The target is a PE domain-containing protein from Mycolicibacterium, and the sequence used here may be just one domain of it.

Target sequence: MKVTVQIAGTIAYGLLDTTAGVIKLVGQYISTIPVIGPPIGNVFIAVADATQNVAYAVARATHVGPYSTSG

The site is a long, mostly helical surface rich in nonpolar side chains, with a few threonines and a tyrosine among them. A 90-residue minibinder meets it with two helices, a strand and several loops.

Starting binder sequence: SKLEKKLKKPLKFAEEAEKKLKELEEKLKTAKEEDIPILAANFHIDVMDLMKKYLPDFVDTHEDVVIKDKNGNVLYTFHVDIKIKPGANN

All structures and binding effects described here are computed, not measured. Each design adds substitutions to the template, meaning the best binder so far, which is initially the starting sequence.

Q: Could E33P cost the binder some of its grip on the target?

A: No, the predicted grip stays about as before. Glu33, in the binder's second helix, rests against target Val5, and proline keeps that contact. The charge therefore seems unnecessary here. The template is unchanged.

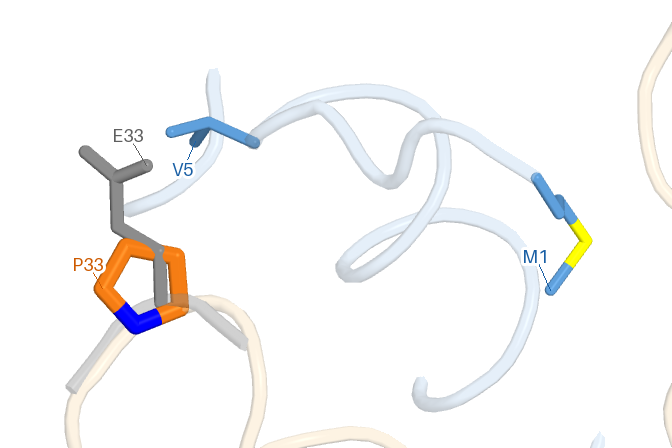
E33P beside target Met1 and Val5, with the old side chain in gray, the new one in orange and target residues in blue. Only one of the repeated predictions is pictured each time, with dashes for its possible hydrogen bonds; some don't hold up in repeat predictions, and the text doesn't count them.

Q: Do E18V and H44S make this binder stickier to the target?

A: No, it is predicted to be far less sticky. In the template, Glu18 in the first helix only grazes target Val47, while His44 in the second lies against target Leu15 and hydrogen-bonds to Thr19. The variant cannot be placed reliably on the target. Losing the histidine's contacts is a plausible cause, but this design does not separate the substitutions. Both are dropped.

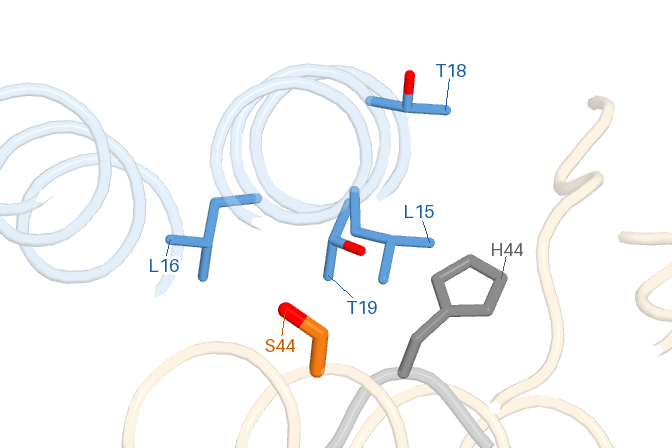
H44S with target Leu15, Leu16, Thr18 and Thr19.

Q: Could L24R weaken the interaction with the target?

A: Yes, it is predicted to weaken it. Leu24, in the binder's first helix, lightly brushes target Leu16 and Val54, whereas arginine finds no lasting partner. Binder Leu21 and Glu25 also lose target Val54, although other contacts form. A charged group may sit poorly beside this nonpolar patch, and the template keeps leucine.

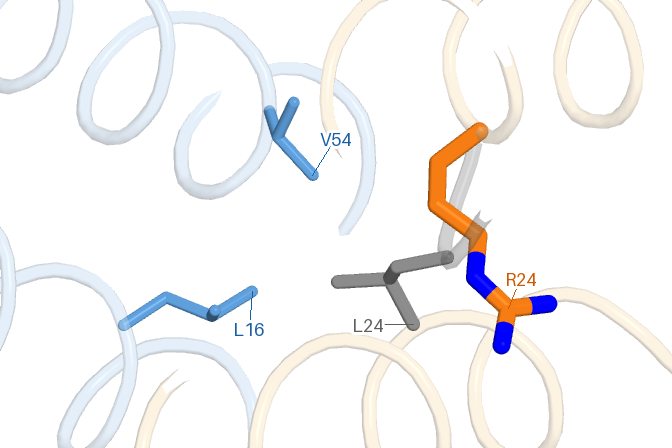
L24R with target Leu16 and Val54.

Q: Where does the L24H variant land relative to the template?

A: Below it in predicted binding. Histidine also fails to engage target Leu16 and Val54, and among several shifts, binder Leu21 again loses target Val54. Since two different polar replacements fare worse, even the light touch of Leu24 may help seat the helix. Leucine stays.

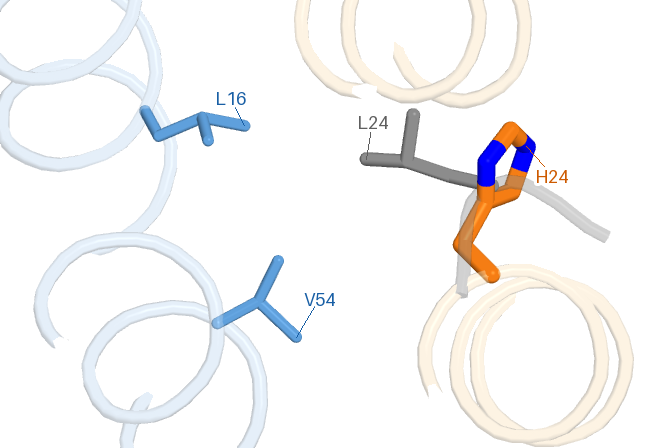
L24H with target Leu16 and Val54.

Q: Does F13L hurt or help binding to the target?

A: It hurts predicted binding. Phe13, in the binder's first helix, spans target Ile23 and Phe44, but leucine reaches only Phe44. Binder Leu55 also loses target Phe44, and new contacts elsewhere do not appear to compensate. The broad aromatic ring probably fills this space better, and it is retained.

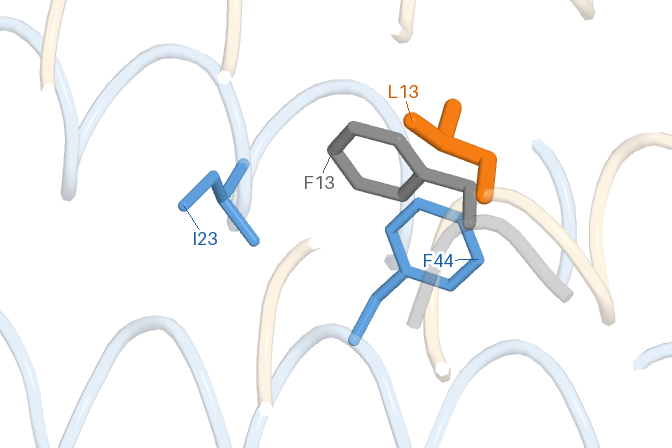
F13L with target Ile23 and Phe44.

Q: Could H44L cost the binder some of its grip?

A: Yes, the predicted grip loosens greatly, and no dependable bound arrangement emerges. Leucine could in principle lie against target Leu15, but its side chain cannot replace the hydrogen bond to target Thr19. This single substitution suggests that the polar ring of binder His44 matters for its bonding, its shape or both. His44 stays.

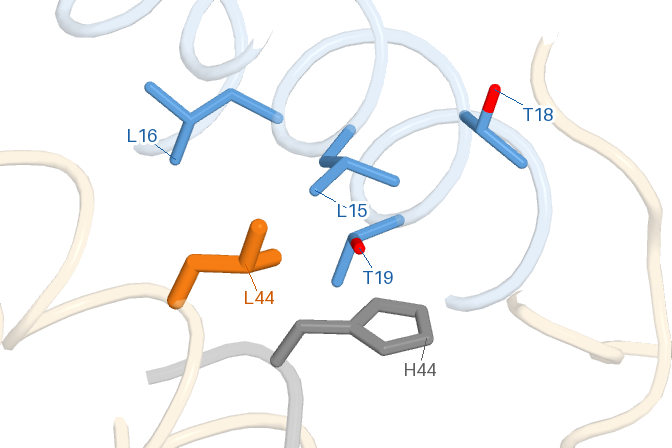
H44L with target Leu15, Leu16, Thr18 and Thr19.

Q: Do I84L and G87I make this binder stickier?

A: Yes, it is predicted to be stickier. On the binder's second strand, Leu84 keeps the contact with target Tyr29 but gives up Val26. In the following loop, Gly87 has no stable partner, whereas Ile87 nestles against target Tyr29 and Ile33 and makes a backbone hydrogen bond to Tyr29.

Elsewhere, binder Met48 and Val80 gain target Val22 and Thr18, respectively, while binder Phe58 loses target Tyr29. Anchoring the loop may explain the gain, though neither substitution is tested alone. Both enter the template.

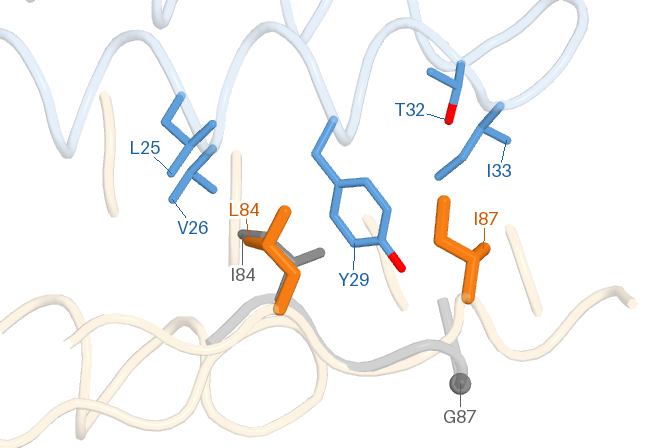
I84L and G87I with target Leu25, Val26, Tyr29, Thr32 and Ile33.

Q: Could P10A weaken the interaction?

A: Unlikely; it is expected to strengthen it. Pro10, in the binder's first helix, touches target Ile30 and Phe44, and alanine keeps only Phe44. Binder Leu11 shifts from target Ile40 to Val43, and binder Phe78 gains target Thr18.

The contacts alone do not clearly explain the gain. Proline lacks the backbone amide hydrogen used in helical hydrogen bonding, so alanine may allow a more regular helix. P10A joins I84L and G87I in the template.

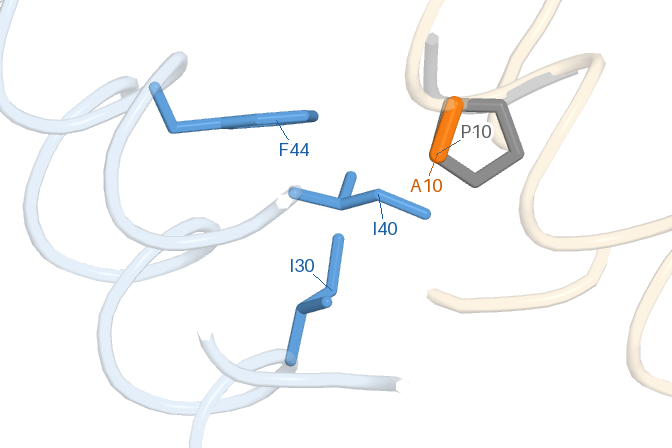
P10A with target Ile30, Ile40 and Phe44.

Q: Where does the variant with L3Y and A40L land relative to the template?

A: Far below it in predicted binding. In the binder's first helix, Leu3 meets target Ile33 and Ile36, while tyrosine holds only Ile33. In the second, Ala40 fits against target Ala12, Leu15 and Leu16, and leucine trades Leu15 for Val58. Extra bulk may disturb a close fit at either position. Neither substitution is kept.

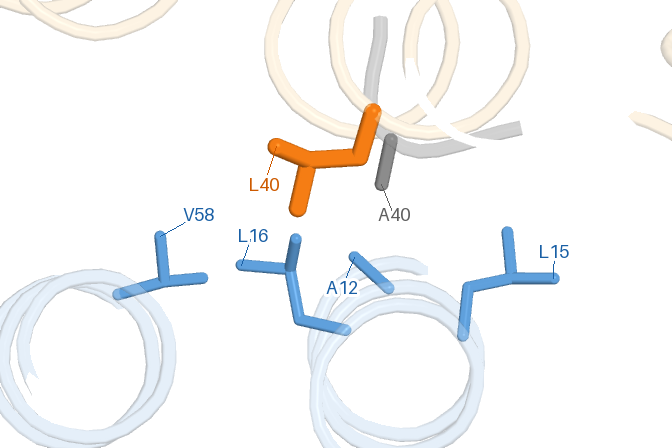
A40L with target Ala12, Leu15, Leu16 and Val58.

Q: Does Y76F hurt or help binding?

A: Neither, by prediction. Tyr76, in a binder loop, has no persistent target contact. Phenylalanine, which lacks the hydroxyl, settles against target Ile11 and Leu15, and binder Leu75 reaches target Ile7. These added contacts bring no clear benefit, so the template keeps tyrosine.

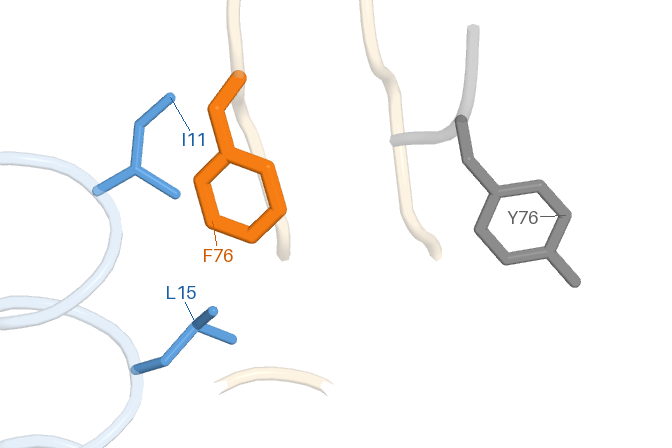
Y76F with target Ile11 and Leu15, the old binder superimposed on the new pose.

Q: Could I82V cost the binder some of its grip?

A: No, the modelled grip is much the same. Ile82, on the binder's second strand, contacts target Val22, and valine meets both Val22 and Leu25. Either branched nonpolar side chain seems to suit this spot. Ile82 remains in the template.

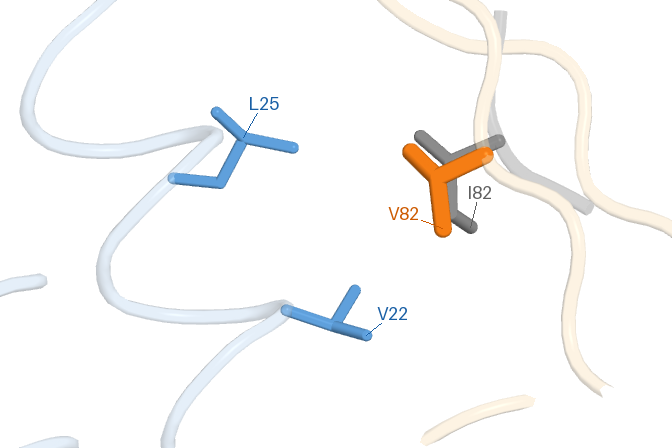
I82V with target Val22 and Leu25.

Q: Do Y76F and F78Q make this binder stickier?

A: No, it is predicted to be about equally sticky. This time binder Phe76, like the tyrosine it replaces, makes no consistent contact. Nearby, loop residue Phe78 covers target Leu15 and Thr18, while glutamine retains only Leu15. The ring at position 78 appears dispensable in this pairing. Neither substitution is adopted.

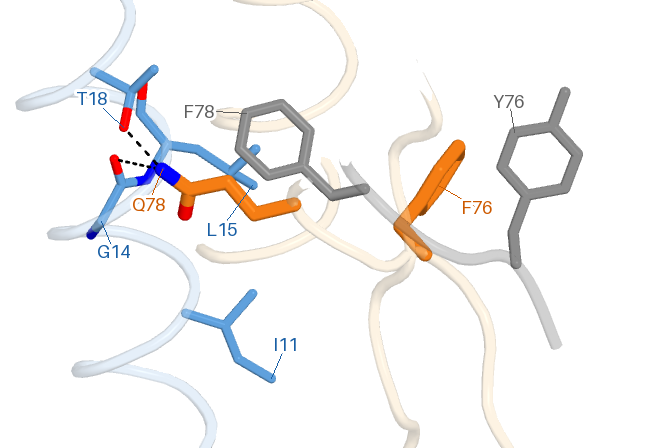
F78Q and Y76F with target Ile11, Gly14, Leu15 and Thr18.

Q: Could E33P weaken the interaction when made on the updated template?

A: Unlikely; predicted binding stays similar. Proline again preserves the glutamate's contact with target Val5. Binder position 33 lies near the start of its helix, where proline is generally easier to accommodate than in the middle, which may explain the tolerance. The template keeps Glu33.

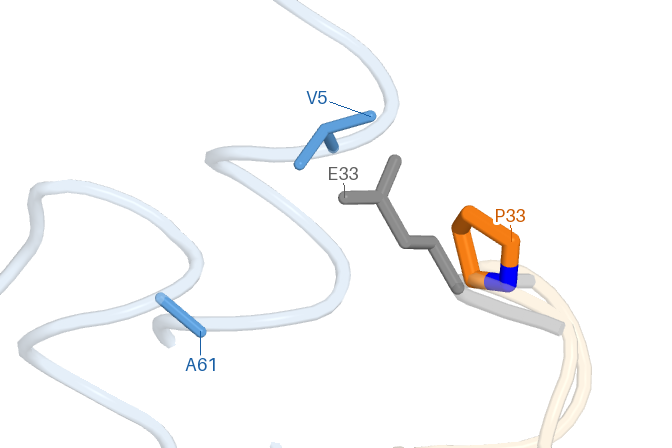
E33P with target Val5 and Ala61.

Q: Where does the variant with I36Y and L55D land relative to the template?

A: Below it in computed binding. Tyr36, in the binder's second helix, keeps isoleucine's contact with target Val58 and adds Thr62. Binder loop residue Leu55 leans on target Phe44, but aspartate loses that hold. Among other shifts, binder Phe13 and Met51 both lose target Ile23. Placing a charge by a nonpolar patch may be responsible, though the bulkier tyrosine could contribute. Both are discarded.

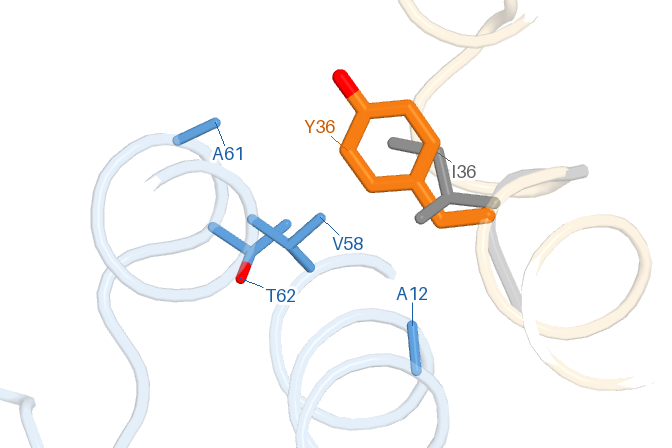
I36Y with target Ala12, Val58, Ala61 and Thr62.

Q: Do I38Y and Y76F hurt or help binding?

A: Neither; predicted binding is about the same. Position 38, in the binder's second helix, has no regular target partner as isoleucine or tyrosine, which may be why the larger ring is tolerated. Binder Phe76 picks up target Leu15, again without evident benefit. The template stands.

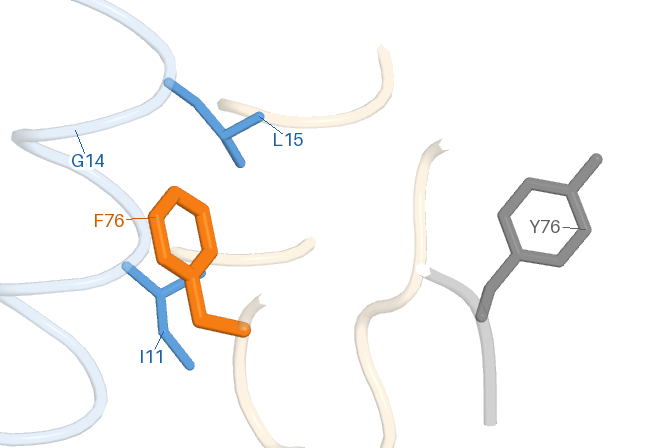
Y76F with target Ile11, Gly14 and Leu15, the old binder superimposed on the new pose.

Q: Could V80K cost the binder some of its grip?

A: No, the expected grip stays about as before. Val80, on the binder's second strand, only skims target Val22, and lysine forms no lasting contact. Binder Tyr76 gains target Leu15, while binder Ile36 and Phe78 lose target Val58 and Thr18, respectively. The flexible lysine may keep its charge in solvent. It is not carried forward.

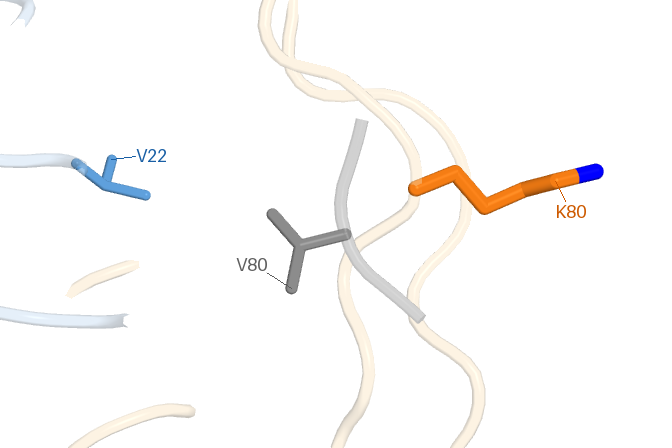
V80K with target Val22.

Q: Do L39A and F78Q make this binder stickier?

A: No, it is modelled as about equally sticky. Neither leucine nor alanine at position 39, in the binder's second helix, steadily engages the target. Binder Gln78 gives up phenylalanine's contact with target Leu15 but stays against Thr18 and hydrogen-bonds to it, while binder Tyr76 takes up target Leu15. These exchanges may roughly cancel, and the template is unchanged.

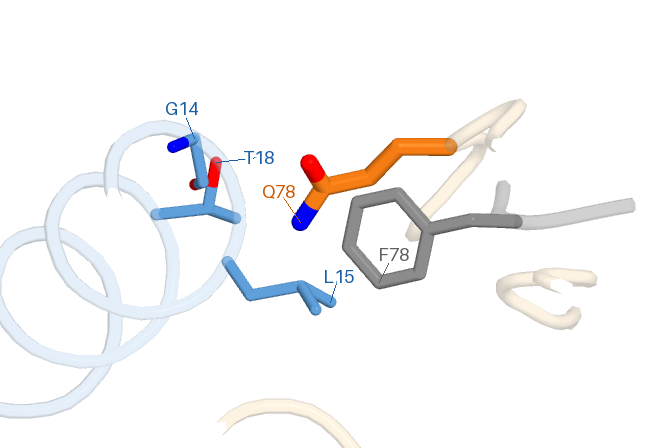
F78Q with target Gly14, Leu15 and Thr18.

Q: Could E33P and Y76F together weaken the interaction?

A: Unlikely; it is predicted to stay similar. Binder Pro33 keeps target Val5 and binder Phe76 gains target Ile11, while binder Ile36 loses target Val58. The substitutions are about neutral together, as they are separately, and neither is kept.

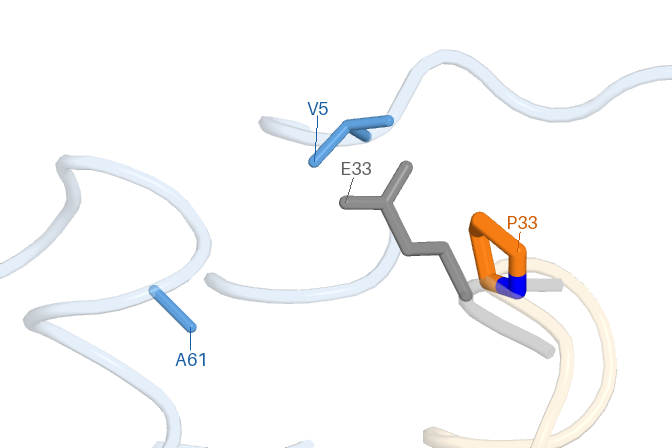
E33P with target Val5 and Ala61.

The best design overall carries P10A, I84L and G87I. Its predicted binding is far better than that of the starting binder, and its interface is modelled with confidence.

Final binder sequence: SKLEKKLKKALKFAEEAEKKLKELEEKLKTAKEEDIPILAANFHIDVMDLMKKYLPDFVDTHEDVVIKDKNGNVLYTFHVDIKLKPIANN

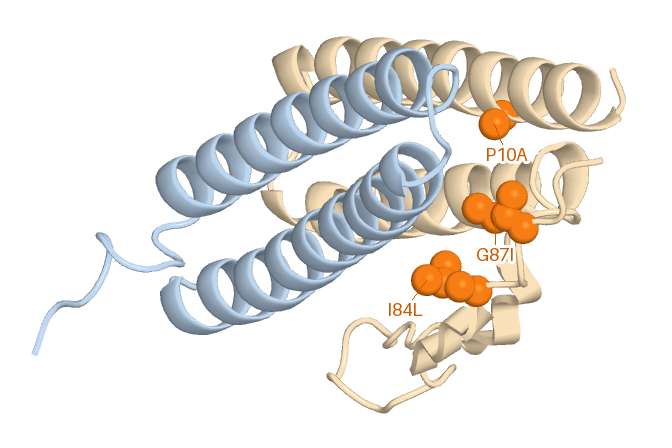
The final complex, with the target in pale blue, the binder in pale orange and the side chains introduced by P10A, I84L and G87I as orange spheres.

For this target, the predictions favor a long nonpolar binding face with a well-placed polar residue. Binder His44 supplies the hydrogen bond to target Thr19, and binder Ala40, Phe43, Val47 and Met51 cover the target surface around it. On the first helix, the predictions prefer aromatic Phe13 against target Ile23 and Phe44, nonpolar Leu24 near target Leu16 and Val54, and alanine over proline at position 10. Near the binder's C-terminus, they favor nonpolar Leu84 and Ile87 as a pair, covering target Tyr29 and Ile33.

The predictions argue against replacing binder His44, trading Phe13 for leucine or making position 24 polar. They also disfavor added bulk at positions 3 and 40 together, and Tyr36 combined with Asp55, without showing which member of each pair is responsible. Binder positions 33, 38, 39, 76, 78, 80 and 82 tolerate the substitutions tried, but extra contacts there bring no clear gain in predicted binding.